# Designing a nanobody against a STAS/SEC14 domain protein

The target is a STAS/SEC14 domain-containing protein from Flavobacteriaceae.

Target sequence: MIHSLTNNLLAVHELDIGVFRFYPNLVISEIKEGTVVTFEKALPLFSIGMEYYDMDTSLVYISDRKNSYSIDPTLHMEAKEIFSNLIGYGVVAYNEMSRKIAALEQKFVACPMGVFNSLDEAKIWAQDLLK

Starting nanobody, numbered sequentially along its chain: QVQLVESGGGLVQAGGSLRLSCAASGLTSSNYDMGWFRQAPGKEREFVAAIFWRDVKSYADSVKGRFTISRDNSKNTQYLQMNSLKPEDTAVYYCAALGRTSSGGRISFLYWGQGTQVTVSS

In silico complex, binder last:
């Protein structure tokens, strides 16, 4: 029942850092193994996101962490400055280490954050936020 | 051929101001995002400021309140106004422009200038 958020795929962008699927109110990312995500490397993602979402569109971002990567923690605050309409940051983690890392990130995330065992759980959470 | 040419660098005393310019040529669309990065000797290149096509601006924490990015789309030129300069602002400053393809699923390209030296003496 609750899969309406992913019924209308707007685009898939394959960037140097990974694959990003854009939906009307949701972005799902898969970052490549071993990537260090800095502002410079995230710049194309921010630019593309502005093409799909205006500031009146509530947006949820889900990181599907099938791979290990690191992120400059200040990037979360910079992303929220650029996308003031971001209302949720979801993490799908497949092992306990990934869950612990996500918990540490929470200190830098300026919106509701959730950590889930599956993408379906994260999508249900996202739909509840967007109600 | 996309080319980015920086100008306006130089030597300035601490507390002073400089204005950097970056003129872009060879761009096929006026819908580019632009920005500045800098690299000090022995350090990795770091983000300074960006201006996106909807006039959304972002700044590194170390320059907020002192630096202002702007652009003139009619000239394909962006500017970085640097006020209250400190010795730690000394670096080579690089202009960057993010070009987009017209189709979804294509990777955007980041173009770089050759850099302009900014030296802030105490």
């Amino acid at each position: 029942m609750i899969h309406s958020l992913t019924n209308n795929l707007l685009a898939v962008h394959e960037l140097d850092i990974g694959v990003f699927r854009f939906y009307p109110n949701l972005v799902i990312s898969e970052i490549k193994e071993g990537t260090v995500v800095t502002f410079e490397k995230a710049l194309p993602l921010f630019s593309i996101g502005m093409e799909y979402y205006d500031m009146d569109t509530s947006l949820v971002y889900i990181s599907d962490r099938k791979n290990s990567y690191s992120i400059d923690p200040t990037l979360h605050m910079e992303a929220k400055e650029i996308f003031s309409n971001l209302i949720g940051y979801g993490v799908v983690a497949y092992n306990e280490m990934s869950r612990k890392i996500a918990a540490l990130e929470q200190k830098f995330v300026a919106c509701p954050m959730g950590v889930f065992n599956s993408l379906d759980e994260a999508k249900i959470w996202a739909q509840d936020l967007l109600k | 051929q996309v080319q980015l040419v920086e100008s306006g660098g130089g030597l300035v005393q601490a507390g002073g101001s400089l204005r950097l310019s970056c003129a872009a040529s060879g761009l096929t669309s006026s819908n580019y995002d632009m920005g500045w990065f800098r690299q000090a000797p022995g350090k990795e290149r770091e983000f300074v400021a960006a201006i996106f096509w909807r006039d959304v601006k972002s700044y590194a924490d170390s320059v907020k309140g002192r630096f202002t990015i702007s652009r003139d789309n009619s000239k394909n030129t962006q500017y970085l106004q640097m006020n209250s300069l400190k010795p730690e602002d000394t670096a080579v400053y690089y202009c960057a422009a993010l070009g987009r393809t017209s189709s979804g699923g294509r990777i955007s390209f980041l173009y770089w200038g050759q850099g302009t030296q900014v030296t802030v003496s105490s």

All structures and binding effects described here are computed predictions, not measurements.

## Trial 1

Q: What does S108D do in the nanobody's CDR3?

A: Predicted binding is essentially unchanged, so the starting design remains the incumbent. Ser108 only grazes target Pro44 and Ile48, and aspartate finds no lasting partner. New contacts elsewhere bring no net gain.

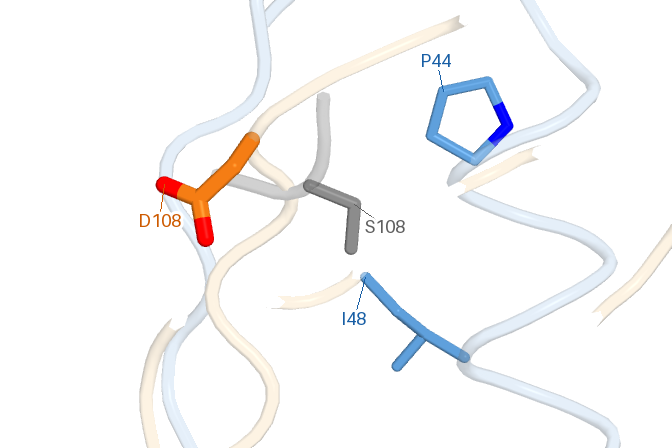
S108D beside Pro44 and Ile48, with the old side chain gray, the new one orange and target residues blue. Each close-up shows one of several predicted models, with close polar atoms joined by dashes; the text goes by what most predictions agree on, which may be fewer bonds.

## Trial 2

Q: How does R100P+R106L fare in CDR3?

A: Predicted binding is much weaker, with no reliable bound structure. In the incumbent, Arg100 hydrogen-bonds to target Ser47 and forms a salt bridge with Glu51, while Arg106 brushes His13. Proline may distort the loop, but this trial cannot separate the mutations.

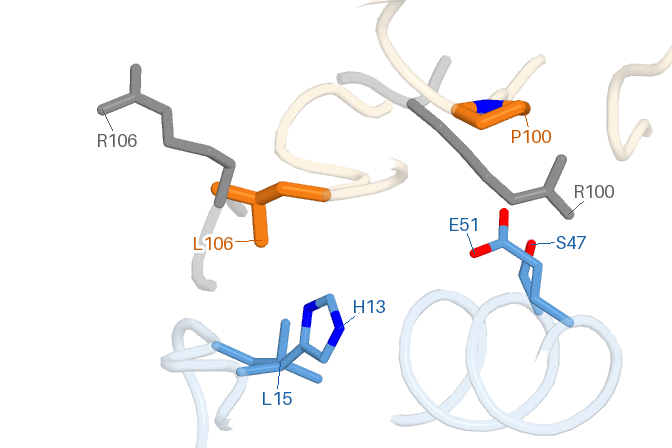
R100P+R106L laid onto the earlier pose, with target His13, Leu15, Ser47 and Glu51.

## Trial 3

Q: What follows from R54L+G105L, in CDR2 and CDR3 respectively?

A: The pair is expected to reduce affinity sharply, and its placement is uncertain. Arg54 hydrogen-bonds to the backbone of target Met50 and Tyr53, which a leucine side chain cannot do. Gly105 bonds through its backbone to target His13, where leucine might crowd the loop. Either could be responsible.

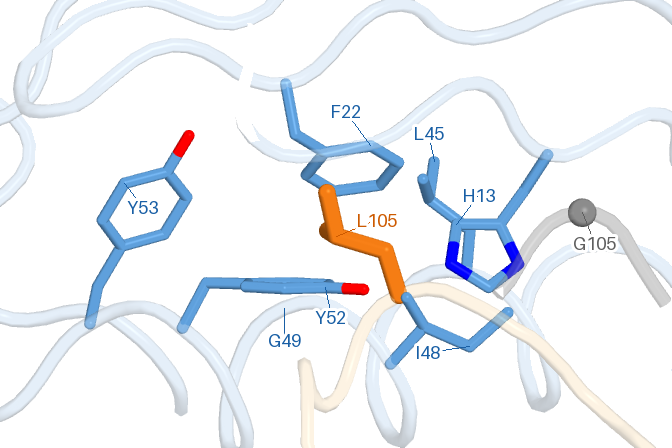
G105L laid onto the earlier pose, near target His13, Ile48 and Tyr52.

## Trial 4

Q: What is the effect of S58E in CDR2?

A: Predicted binding is greatly reduced, and no dependable pose emerges. Ser58 sits against target Phe39 and Ile82. Glutamate probably brings too much bulk and charge to this hydrophobic spot near the target's Glu78 and Glu81.

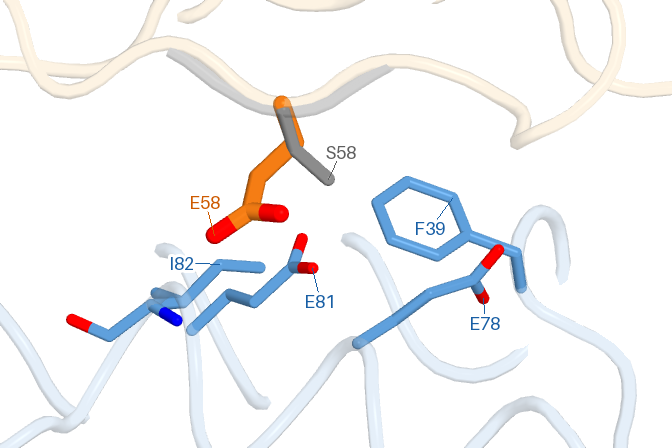
S58E laid onto the earlier pose, with target Phe39, Glu78, Glu81 and Ile82.

## Trial 5

Q: What happens with D33P in CDR1?

A: Predicted binding is far weaker, without a convincing complex. Asp33 hydrogen-bonds to target Ser47. Proline lacks the carboxylate for that bond and may also strain the nanobody's backbone.

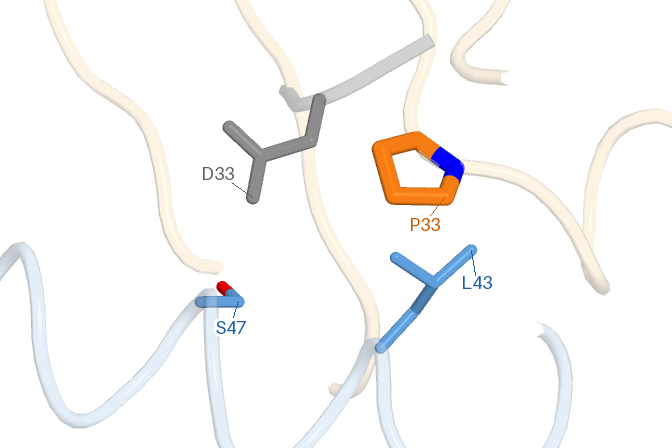
D33P with target Leu43 and Ser47.

## Trial 6

Q: How does V56Y fare in CDR2?

A: It is expected to reduce affinity greatly, and the pose becomes unreliable. Val56 nestles against target Met50 and Ile82, a space that may suit a compact branched group better than an aromatic ring.

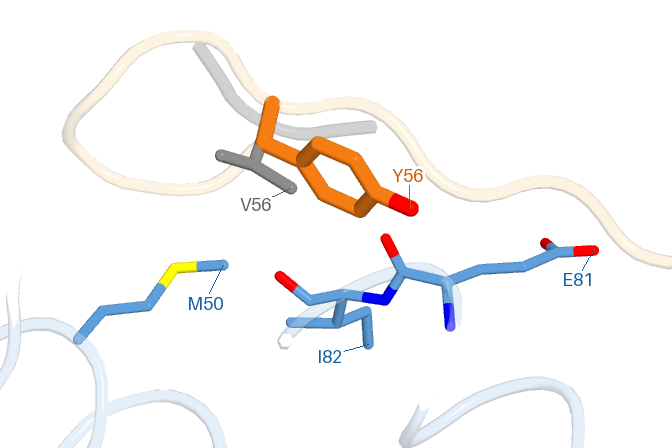
V56Y with target Met50, Glu81 and Ile82.

## Trial 7

Q: What does G104N+G105T do in CDR3?

A: Predicted binding is about the same, and the incumbent stays. Gly104 skims target Val12 and His13, whereas Asn104 makes no steady contact. Thr105 only brushes His13, giving up glycine's backbone hydrogen bond, and binder Arg54 loses its bond to target Tyr53. Neither bond appears essential.

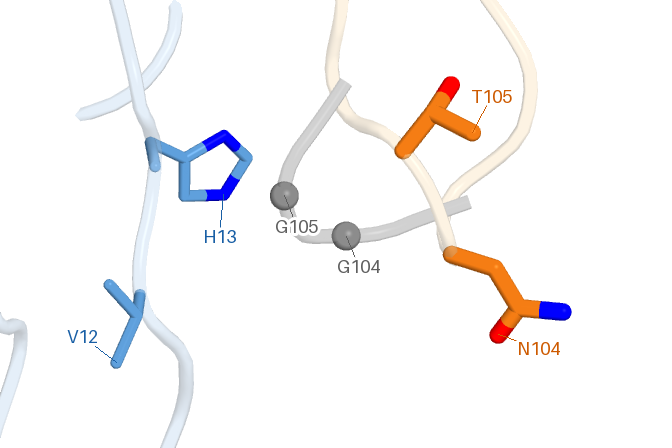
G104N+G105T with target Val12 and His13.

## Trial 8

Q: What comes of F52Y+L110F, in CDR2 and CDR3 respectively?

A: Predicted binding is much reduced, with no trustworthy pose. Phe52 lies among target Leu43, Phe46, Ser47, Met50 and Ile82, while Leu110 hardly reaches Glu40. Burying a hydroxyl in that largely hydrophobic patch is a plausible cost, though F52Y is not tested alone.

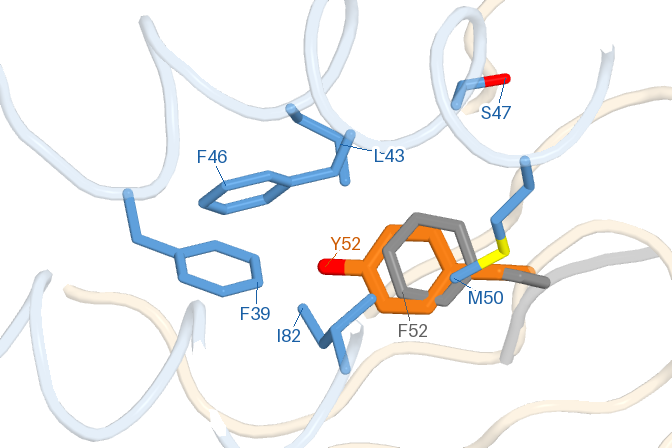
F52Y laid onto the earlier pose, among target Phe39, Leu43, Phe46, Ser47, Met50 and Ile82.

## Trial 9

Q: How does R54F+G104M, spanning CDR2 and CDR3, compare?

A: Predicted binding is far weaker, and the complex is again uncertain. Phenylalanine cannot reproduce Arg54's hydrogen bonds to the target backbone, and methionine adds bulk near target Val12 and His13. Both failed pairs that replace Arg54 point toward that residue, but neither isolates it.

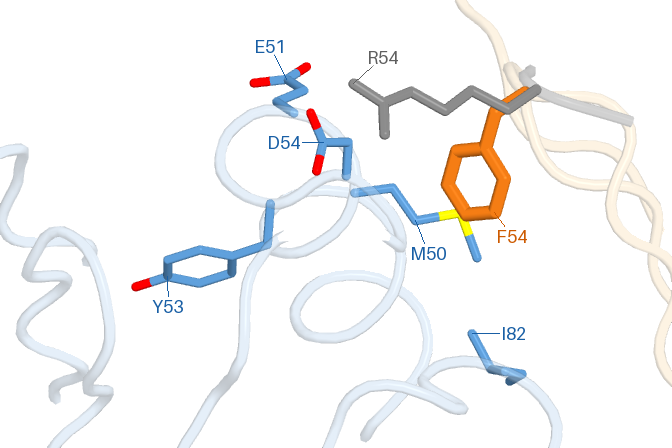
R54F laid onto the earlier pose, near target Met50, Tyr53 and Asp54.

## Trial 10

Q: What is the effect of W53R in CDR2?

A: Predicted binding is greatly improved, and this becomes the incumbent. Trp53 makes only glancing contact with target Ser47, Met50 and Glu51, whereas Arg53 packs against Met50 and Glu51. Its long, positively charged side chain likely suits these neighboring hydrophobic and acidic residues. The gain comes even though binder Arg100 loses its Ser47 hydrogen bond and its packing on Glu51.

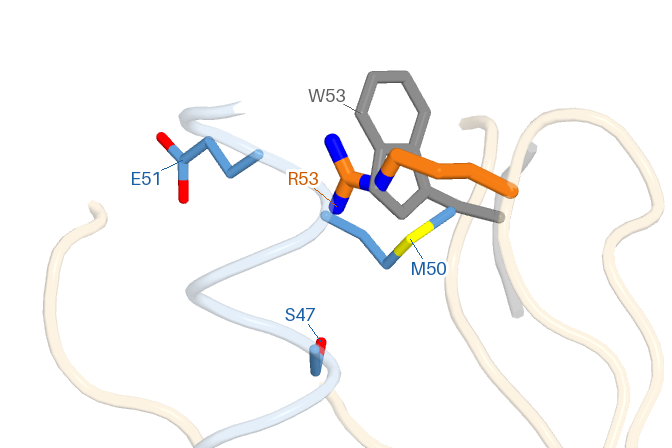
W53R with target Ser47, Met50 and Glu51.

## Trial 11

Q: What does S108P do in CDR3?

A: Predicted binding is stronger, so the mutation joins W53R in the incumbent. Serine's faint touch on target Pro44 and Ile48 becomes proper packing. The nonpolar ring seems to fit this patch as aspartate did not, and may also steady the loop.

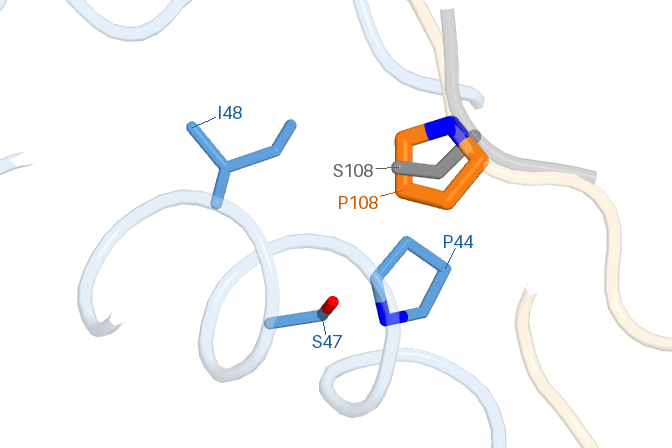
S108P with target Pro44, Ser47 and Ile48.

## Trial 12

Q: How does R53H+Y59E fare in CDR2?

A: The pair is expected to reduce affinity substantially. His53, shorter than arginine and mostly neutral, scarcely reaches target Met50 and Glu51. Tyr59 grazes target Glu78 and Glu81, and Glu59 still grazes Glu81, bringing like charges together. Lost packing and repulsion may both contribute.

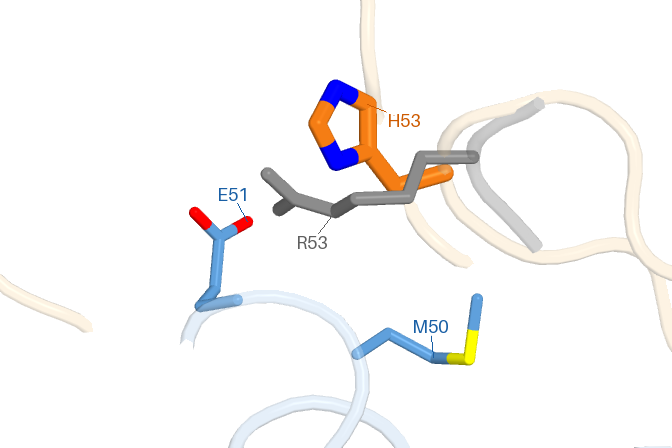
R53H with target Met50 and Glu51.

## Trial 13

Q: What follows from V56M+S58A in CDR2?

A: Predicted binding is much weaker, with no credible pose. In the incumbent, Val56 packs against target Met50 and Ile82, while Ser58 contacts Ile82 and hydrogen-bonds to Glu81. Methionine may overfill the space and alanine lacks the hydroxyl, but their separate effects are unknown.

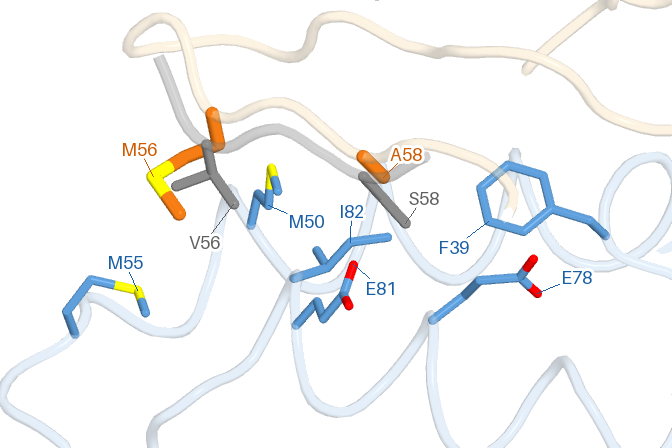
V56M+S58A near target Phe39, Met50, Glu81 and Ile82.

## Trial 14

Q: What happens with R100L+R106L in CDR3?

A: Predicted binding is improved, and both mutations enter the incumbent. Position 100 trades its salt bridge with target Glu51 for packing against Ser47, Ile48 and Glu51. Position 106 goes from brushing target His13 to packing against His13, Glu51 and Tyr52. Elsewhere, binder Phe37 and Phe52 pick up target Phe39, binder Arg53 bonds to the target's Ser47 backbone, and binder Ile107 leaves target Leu15.

Better nonpolar coverage probably explains the gain, which belongs to the pair. Since R106L also appears in trial 2, proline looks the likelier problem there, although the incumbent has since changed.

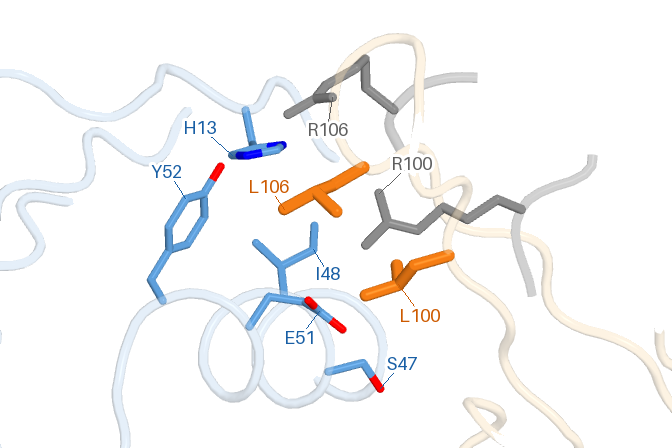
R100L+R106L with target His13, Ser47, Ile48, Glu51 and Tyr52.

## Trial 15

Q: What does L98V+S102R do in CDR3?

A: Predicted binding is effectively unchanged, and neither mutation is kept. Val98 retains leucine's contact with target Leu43 but exchanges Pro44 for Ser47. Arg102 forms a salt bridge with target Glu51, where serine had no partner. Binder Leu106 gains a backbone bond to target His13 and Pro108 reaches Leu15, but Leu100 loses Ile48. Gains and losses may cancel.

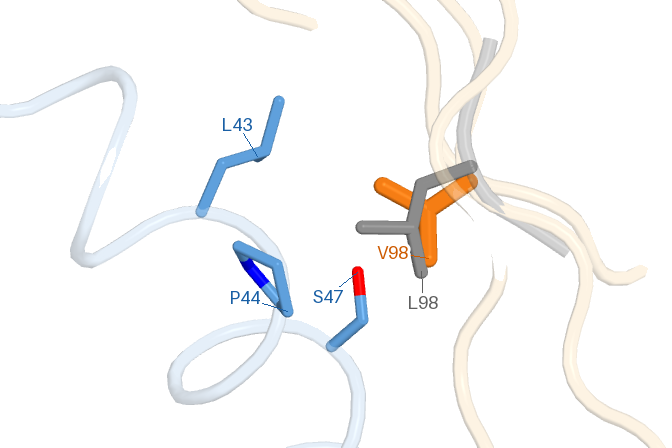
L98V with target Leu43, Pro44 and Ser47.

## Trial 16

Q: How does F109D fare in CDR3?

A: Predicted binding is reduced, so the incumbent stands. Neither side chain makes steady target contact, which suggests an indirect effect. Binder Leu100 comes away from target Ser47 and Ile48, and binder Arg53 shifts its bond from the Ser47 backbone to the side chain. Phe109 may support the loop's shape.

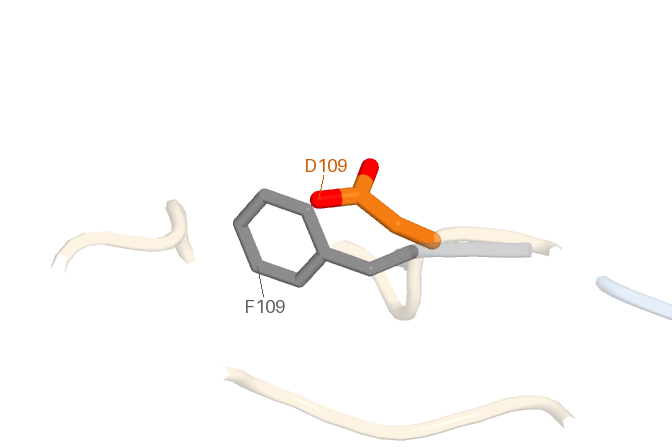
F109D, with no target residue close enough to be drawn.

## The final design and what the target wants

The best design carries W53R+R100L+R106L+S108P. Its predicted binding is much stronger than that of the starting nanobody, and its interface is modelled with confidence.

Final sequence: QVQLVESGGGLVQAGGSLRLSCAASGLTSSNYDMGWFRQAPGKEREFVAAIFRRDVKSYADSVKGRFTISRDNSKNTQYLQMNSLKPEDTAVYYCAALGLTSSGGLIPFLYWGQGTQVTVSS

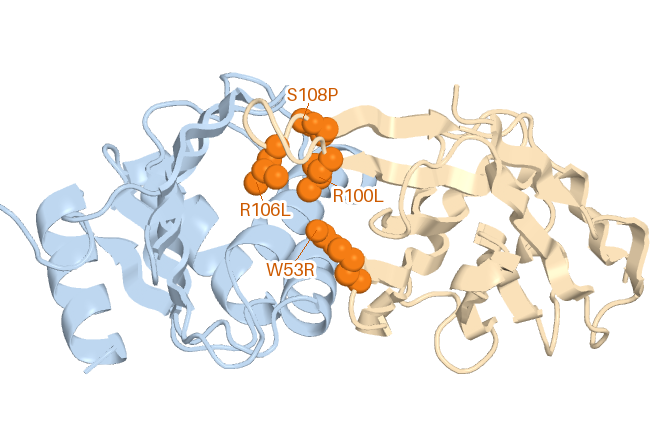
The final complex, with the target pale blue, the binder pale orange and side chains that differ from the start as orange spheres.

The predictions favor nonpolar packing on the target's helices. Binder Phe52 covers target Phe39, Leu43, Phe46, Met50 and Ile82, flanked by framework Phe37 and Phe47 and a compact Val56. In CDR3, Leu98, Leu100, Leu106 and Pro108 extend this coverage across target Pro44, Ile48, Tyr52 and His13.

Around that core, the predictions favor positive charges facing the target's glutamates: binder Arg53 with Glu51, Arg45 with Glu40, and Lys64 with Glu81. They also support keeping the hydrogen-bonding side chains of binder Asp33, Ser58 and, less certainly, Arg54. Adding a salt bridge to target Glu51 does not guarantee a gain, and binder positions 104 and 105 tolerate small polar residues.

The modelled results argue against proline at binder position 33 and probably 100, a bulky ring at 56, glutamate at 58 and, tentatively, a hydroxyl at 52. They also favor keeping Phe109, which appears to matter without steadily touching the target.